Q: How can a small helical binder grip a surface where greasy side chains and tyrosines lie among lysines and glutamates? The target is an archaeal polymerase beta nucleotidyltransferase domain-containing protein.

Target sequence: MERVKYKIISIDELERAITNISKNHDEILLCYLYGSYVSGNKTEFSDIDIGIFLDNAFKKHYLYQVELSLEIEKEFDNKIEIDLCILNEATPRFLYNVIKSGQNIYSKEKKIQYEYEIRILYYYLDIKPMLDMYDKITIMEALKN

Starting minibinder: NDEADAARLMLQRIGEALEIEREEYEEMEEKGGDEEEMEEVRRYMEYLRELSRQVEERLARLQ

Predicted structure:
Amino acid sequence: MERVKYKIISIDELERAITNISKNHDEILLCYLYGSYVSGNKTEFSDIDIGIFLDNAFKKHYLYQVELSLEIEKEFDNKIEIDLCILNEATPRFLYNVIKSGQNIYSKEKKIQYEYEIRILYYYLDIKPMLDMYDKITIMEALKN
Amino acid sequence: NDEADAARLMLQRIGEALEIEREEYEEMEEKGGDEEEMEEVRRYMEYLRELSRQVEERLARLQ
Repeated sequence: MERVKYKIISIDELERAITNISKNHDEILLCYLYGSYVSGNKTEFSDIDIGIFLDNAFKKHYLYQVELSLEIEKEFDNKIEIDLCILNEATPRFLYNVIKSGQNIYSKEKKIQYEYEIRILYYYLDIKPMLDMYDKITIMEALKN
Repeated sequence: NDEADAARLMLQRIGEALEIEREEYEEMEEKGGDEEEMEEVRRYMEYLRELSRQVEERLARLQ
């Protein structure tokens, strides 16, 4: 059984591809790279993890993520695989980790990026005490078993 | 502490945003920008300063 090998690309190449594609996608406001491609653990077997923040007014078709992923992959002769996440639907903890450990590789406007990241961090801080209390209660209940 | 780390990151992002807004405001002032737009930028900067103050207070309580 043979594993699929992907082309290893640079972050700069990916940034240029996303910028080019965004010329025909006014709905794309921000794009973040995260996972192995940012952490330095990328291999020729690694997906490229991308998070995309869309204009809230945009009504995406149910195949939007697949179609956009294929469009990006086509920029690299289909020699890469994109694992695409729509950030509008993501959890606060996931979004915090993307902002903290990931890299912004596209912004339609700088102000959109800073307003978005400040909003995510504010919300995460606001709910953090409740998240910690819930985890403590769950652990205590497991120990009572 | 993960909460303290998030607070520090937020302060960093607010500081970056304030620098950009300040530069935008100064540019509008030099070029005679629209008064309503300039007022919106001033209000946003004041909001960011107040938000920064609140996050600093929270960070102090975590330390």

A: It has to cover the nonpolar patches while leaving charged groups with partners or water. The structures and binding outcomes here all come from computation, with nothing measured. The binder has 63 residues, so any higher number belongs to the target.

Q: The first candidate is Arg13Met + Ile20Val, in helix 1. Arg13 forms a salt bridge with target Glu117, and Ile20 touches Tyr114. How would you categorise it?

A: As affinity-reducing, by prediction. Met13 touches Glu117 without pairing charges, and Val20 meets Lys110 and Tyr114. The lost salt bridge may matter, but neither replacement is isolated.

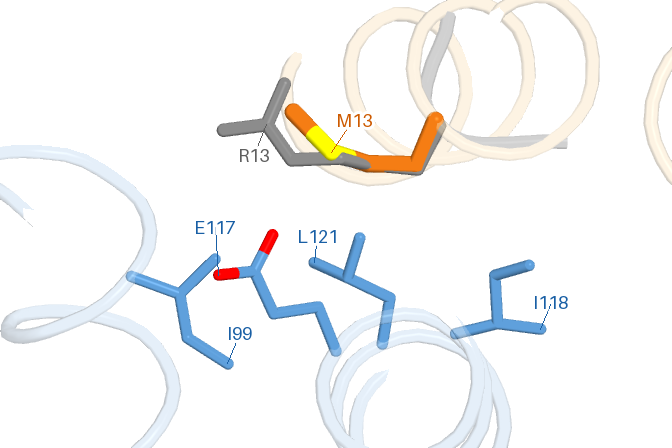
Arg13Met near target Glu117 and Leu121, with the old side chain gray, the new one orange and target residues blue. Dashes in these pictures mark polar contacts in a single prediction; the discussion ignores those that don't recur across predictions.

Q: Binder Met10 lies against target Leu121, Tyr122 and Leu125. With Met10Leu, which way would binding move?

A: Upward, the model predicts, making this the current lead. Leu10 keeps Leu121 and Tyr122 and trades Leu125 for Ile118. Its branched shape probably fits this nonpolar patch better.

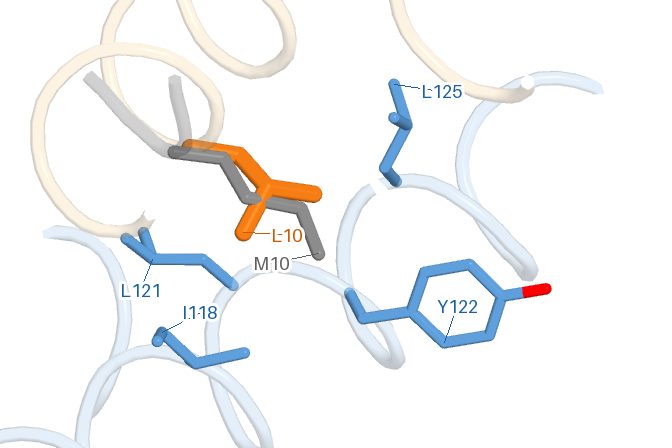
Met10Leu among target Ile118, Leu121, Tyr122 and Leu125.

Q: Glu16, in helix 1, has no lasting target contact. Does Glu16Gln bind more tightly or more loosely?

A: Neither; predicted binding is about the same, so the lead stands. Gln16 also finds no partner, which may explain why.

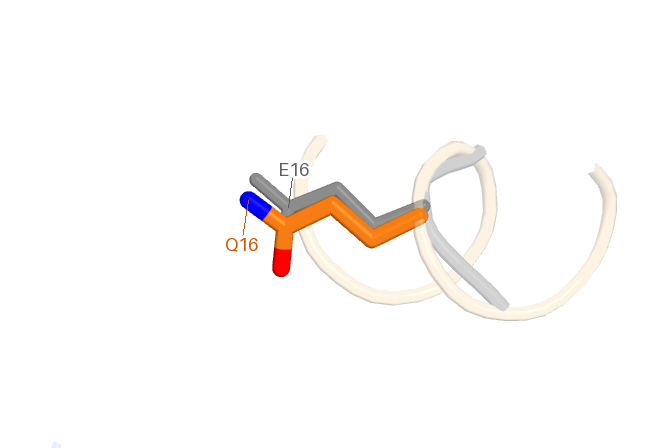
Glu16Gln, with no target residue near enough to draw.

Q: How would you class Ala17Leu + Arg43Ala? Ala17 touches target Tyr114, while Arg43, in helix 2, has no steady partner.

A: As affinity-enhancing in the model, and both replacements carry forward. Leu17 reaches Lys111, Tyr114, Glu115 and Ile118, and binder Asp2 and Asp5 gain salt bridges to Lys100. Ala43 makes no steady contact, so leucine filling spare room is the likelier cause, though unproven.

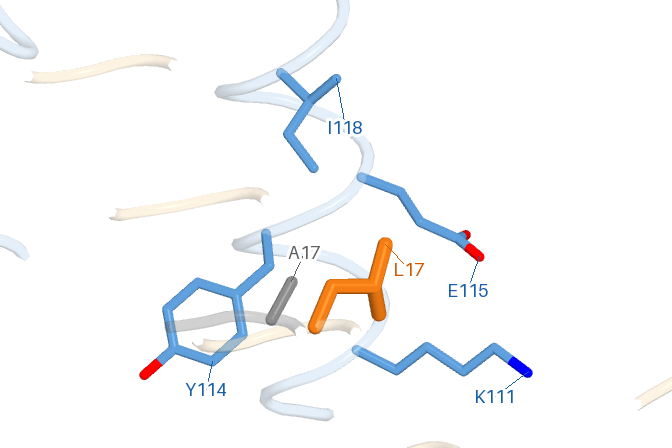
Ala17Leu among target Lys111, Tyr114, Glu115 and Ile118.

Q: Arg58, in helix 2, touches target Leu125 and hydrogen-bonds to its backbone. Where would Arg58Trp move binding?

A: Probably nowhere; the prediction stays flat and the lead is unchanged. Trp58 still rests on Leu125, suggesting the hydrogen bond is dispensable.

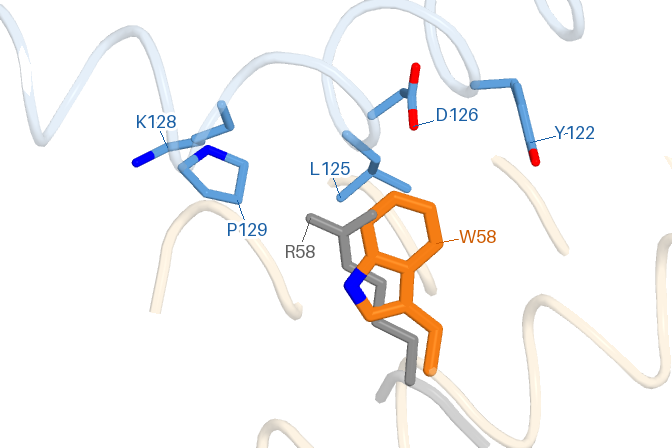
Arg58Trp near target Tyr122, Leu125 and Pro129.

Q: Binder Leu17 sits among target Lys111, Tyr114, Glu115 and Ile118. Is Leu17Tyr tighter or looser than the current lead?

A: Looser, as modelled. Tyr17 keeps those neighbours and adds a hydrogen bond to Glu115, but distant Asp2 loses bonds to Tyr96 and Lys100. The larger ring may shift the whole helix.

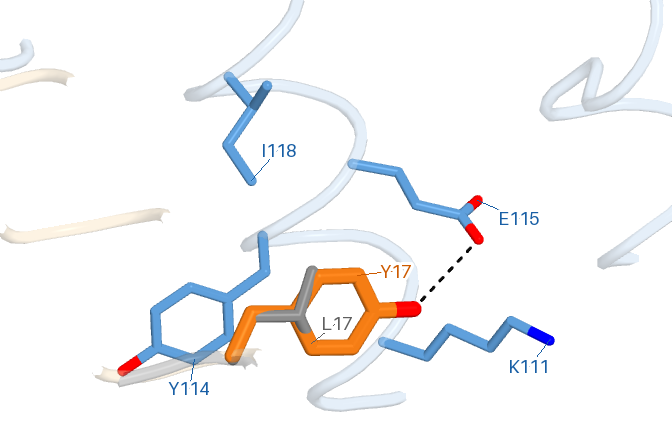
Leu17Tyr near target Tyr114 and Glu115, with the old binder overlaid on the new pose.

Q: Leu51, in helix 2, leans on target Tyr122. Which category fits Leu51Gln?

A: Affinity-neutral, by prediction, so it is not adopted. Gln51 hydrogen-bonds to Tyr122, which binder Val55 now touches too. Tyrosine offers both a ring and a hydroxyl, so one kind of contact may substitute for another.

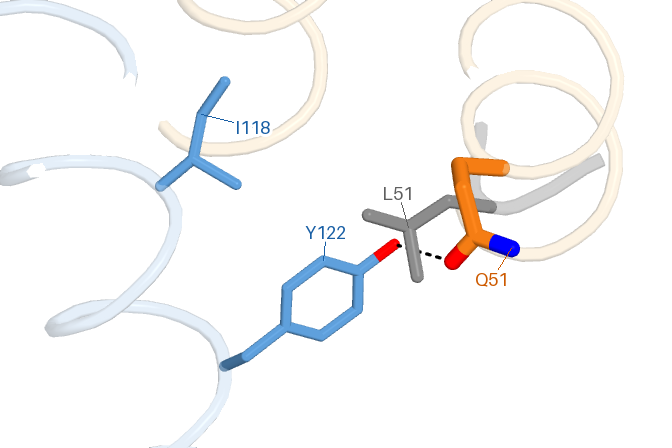
Leu51Gln beside target Ile118 and Tyr122.

Q: Glu3 touches target Lys128, Tyr44 hydrogen-bonds to Glu115, and Leu51 meets Tyr122. If the lead acquires Glu3Asp + Tyr44Phe + Leu51Asp, where does binding go?

A: Downward, in the prediction. Asp3 touches Leu125, Asp51 hydrogen-bonds to Tyr122, and Phe44 has no stable contact. Losing the hydroxyl or placing a charge beside Tyr122 could each be costly.

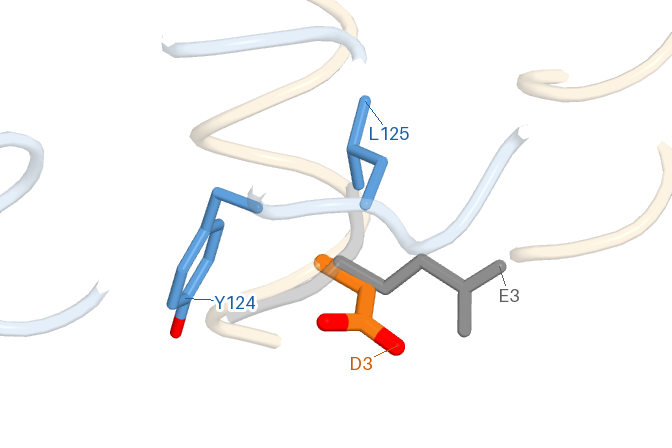
Glu3Asp near target Tyr124 and Leu125, with the old binder overlaid on the new pose.

Q: Binder Leu10 nestles against target Ile118, Leu121 and Tyr122. Does Leu10Arg tighten or loosen the grip?

A: It is predicted to loosen it. Arg10 keeps those neighbours and hydrogen-bonds to the Ile118 backbone, while Asp2 loses hydrogen bonds to Tyr96 and Tyr124. Burying a charge probably costs more than the new bond repays.

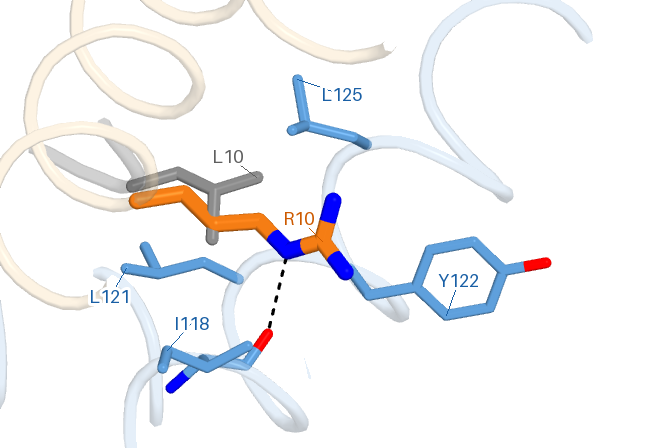
Leu10Arg among target Ile118, Leu121 and Tyr122.

Q: Binder Leu9 contacts target Ile99, Lys100 and Leu121. How does Leu9Trp classify?

A: As affinity-reducing in the model. Trp9 meets the same residues, but the salt bridge from Asp5 to Lys100 disappears, as does Leu17's contact with Tyr114. The bulky ring may prop the helix away.

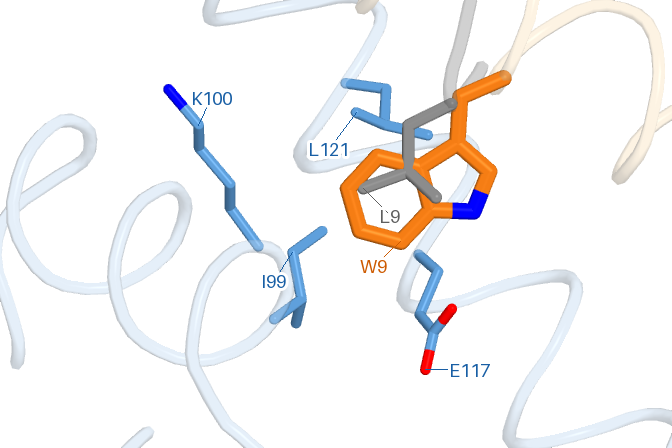
Leu9Trp near target Ile99, Lys100 and Leu121.

Q: Leu10 occupies the patch around target Leu121, and Tyr44 bonds to Glu115. Which direction would Leu10Lys + Tyr44Arg take binding?

A: Sharply downward, by prediction. No reliable bound arrangement emerges, so there are no contacts to interpret. A penalty for charge at position 10 would agree with Leu10Arg, though Arg44 may contribute.

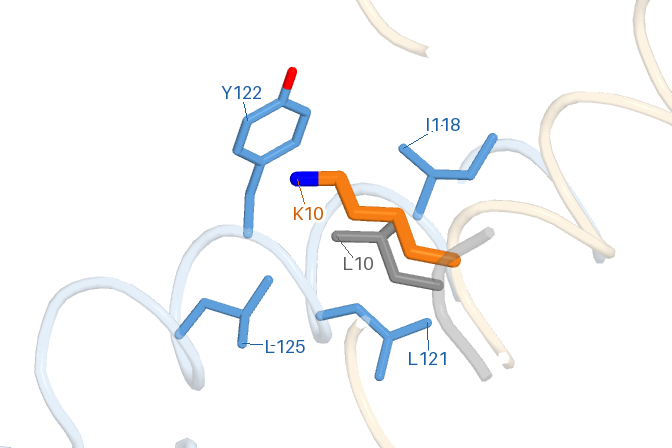
Leu10Lys near target Ile118, Leu121 and Tyr122.

Q: Asp2 hydrogen-bonds to target Tyr96 and Tyr124 and pairs with Lys100. In the current lead Glu16 hydrogen-bonds to Tyr114, and Arg58 holds Leu125. Is Asp2Met + Glu16Met + Arg58Ile tighter or looser?

A: Neither; it is expected to bind about as well, and the lead stays. Met2 only grazes Tyr96 and Tyr124, Met16 rests against Tyr114, and Ile58 has no steady partner. The contacts do not explain why these losses cost so little.

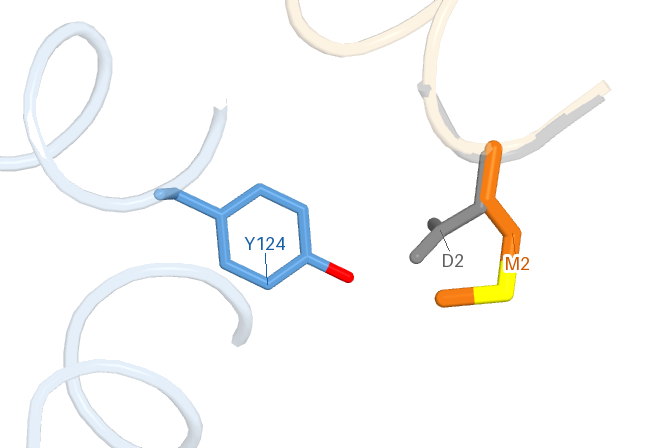
Asp2Met near target Tyr124, with the old binder overlaid on the new pose.

Q: Arg13 pairs with target Glu117 and lies along Tyr114 and Ile118, both of which Leu17 also touches. How would you categorise Arg13Met + Leu17Trp?

A: As strongly affinity-reducing, in the prediction. Met13 loses the salt bridge and Ile118, while Trp17 keeps only Lys111 and Tyr114. Lost charge pairing and an oversized ring may compound each other.

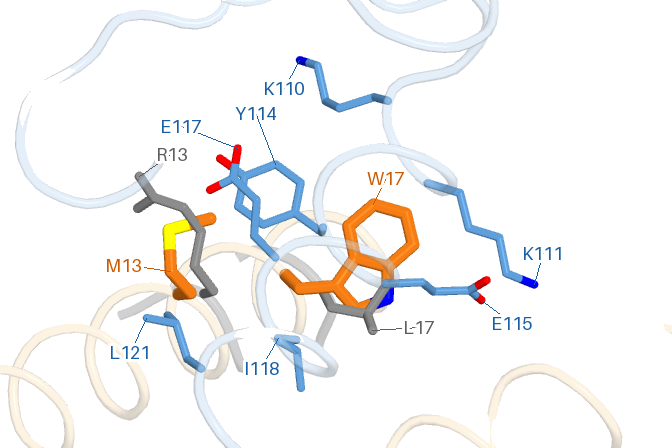
Arg13Met + Leu17Trp near target Lys111, Tyr114, Glu117 and Ile118.

Q: Suppose the lead takes Arg13Met + Arg58Trp, changing the partners of target Glu117 and Leu125. Which way does binding move?

A: Downward, the model suggests. Met13 still touches Tyr114, Glu117 and Ile118, and Trp58 touches Leu125. Since Arg58Trp alone is neutral, the missing salt bridge is the likely cause.

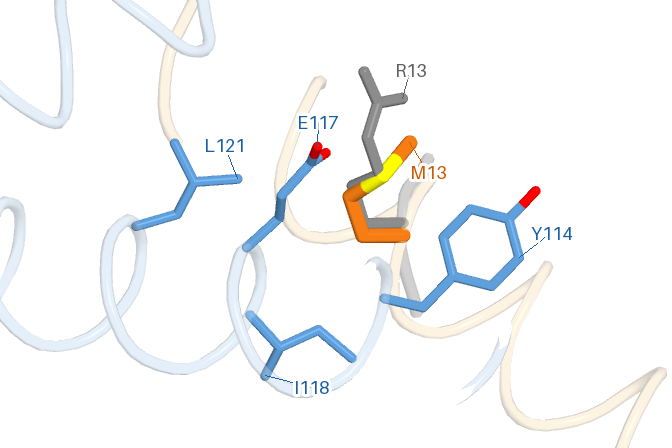
Arg13Met beside target Tyr114, Glu117 and Ile118.

Q: Glu16 and Arg58 hydrogen-bond to target Tyr114 and the Leu125 backbone, respectively. Does Glu16Asn + Arg58Trp hold more tightly or more loosely?

A: About equally, as predicted, leaving the lead in place. Both new side chains touch the same partners without hydrogen bonds, so those bonds seem to add little.

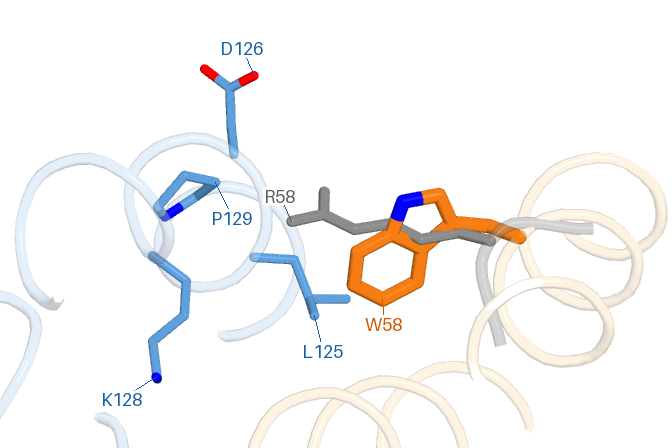
Arg58Trp near target Leu125, Asp126, Lys128 and Pro129.

Q: Binder Asp2 has polar links to target Tyr96, Lys100 and Tyr124. What category is Asp2Leu?

A: Affinity-reducing, by prediction. Leu2 merely brushes Tyr96, Lys100 and Lys128, and binder Glu21 comes near the similarly charged Glu115. The lost links may matter, but the neutral candidate containing Met2 lacks them too, so that explanation is incomplete.

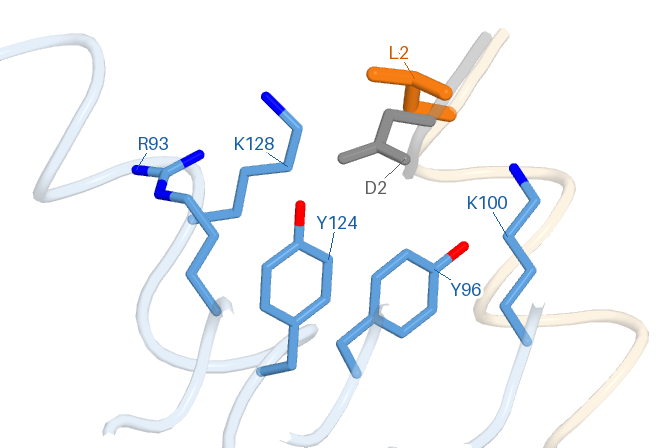
Asp2Leu near target Tyr96, Lys100, Tyr124 and Lys128.

Q: Asp2 has those same links, Glu16 bonds to target Tyr114, and Leu51 touches Tyr122. Where would Asp2Tyr + Glu16Phe + Leu51Ile send binding?

A: Downward, in the model. Tyr2 touches only Tyr124, Phe16 meets Tyr114, and Ile51 keeps Tyr122. Leu17 loses Tyr114, perhaps displaced by Phe16, but no single replacement can be blamed.

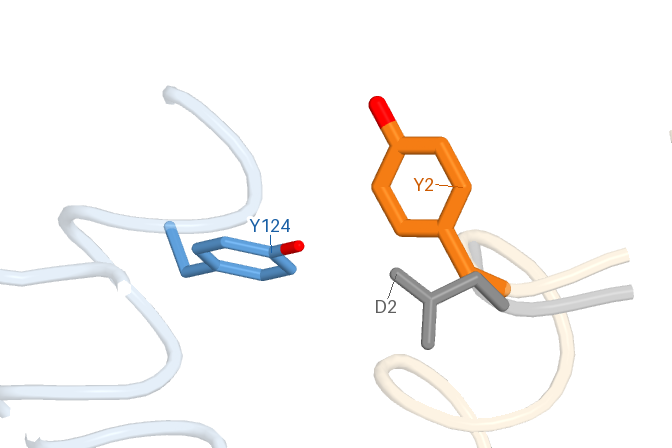
Asp2Tyr near target Tyr124, with the old binder overlaid on the new pose.

Q: Ala7 just grazes target Leu125, and Glu16 bonds to Tyr114. Is Ala7Lys + Glu16Phe tighter or looser?

A: Looser, by prediction. Lys7 lies against Leu125 and Phe16 against Tyr114. A charge beside leucine may be unfavorable, though Phe16 also appears in the previous losing candidate.

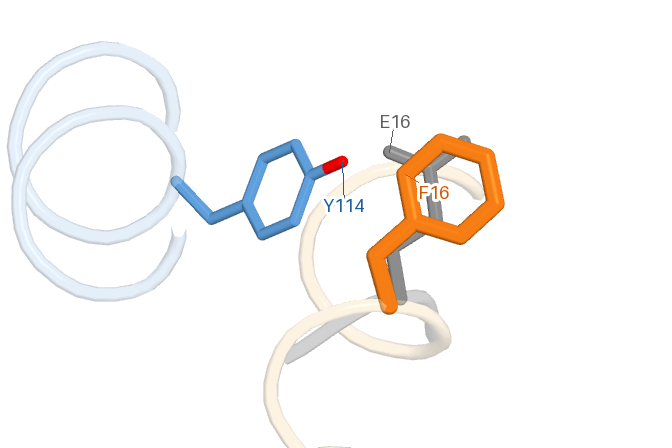
Glu16Phe beside target Tyr114.

Q: Ala7 skims target Leu125, Glu16 bonds to Tyr114, and Leu51 leans on Tyr122. How would you class Ala7Leu + Glu16Gln + Leu51Gln?

A: As affinity-enhancing in the prediction, so it becomes the current lead. Leu7 settles against Leu125, Gln16 touches Tyr114, and Gln51 hydrogen-bonds to Tyr122. Each glutamine alone is neutral, Gln16 on an earlier lead, so fuller nonpolar contact at position 7 is a plausible cause, though never isolated.

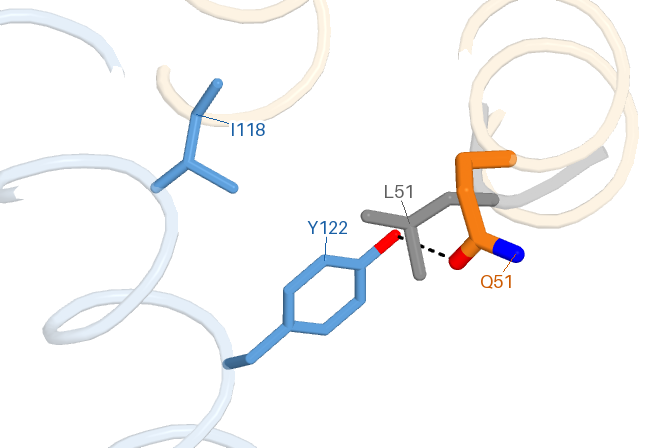
Leu51Gln near target Ile118 and Tyr122.

Q: Which design is best overall?

A: That one, carrying Ala7Leu + Met10Leu + Glu16Gln + Ala17Leu + Arg43Ala + Leu51Gln. It is predicted to bind far better than the start, with a confidently modelled interface.

Final sequence: NDEADALRLLLQRIGQLLEIEREEYEEMEEKGGDEEEMEEVRAYMEYLREQSRQVEERLARLQ

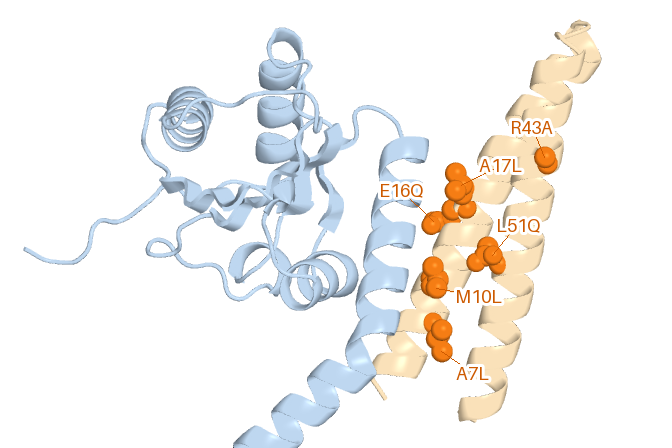
The final complex, with the target pale blue, the binder pale orange and side chains that differ from the start as orange spheres.

Q: What does this target want from a binder?

A: The predictions favor a stripe of medium-sized nonpolar side chains on helix 1: Leu10 against target Ile118, Leu121 and Tyr122, Leu17 beside Ile118, Leu9 on Leu121, and probably Leu7 on Leu125. Around it they favor complementary charges, especially Arg13 opposite Glu117. The best design also pairs Asp2 and Asp5 with Lys100 and Glu21 with Lys111, and keeps Tyr44 bonded to Glu115, although the evidence for Asp2 is mixed and the others are never varied alone.

Binder positions 16, 51 and 58 are more forgiving, though candidates containing Phe16 or Asp51 fare worse. The predictions disfavor positive charge at position 10, large aromatic rings at 9 or 17, and methionine in place of Arg13. An extra hydrogen bond does not appear to rescue a side chain whose size or charge suits its surroundings poorly.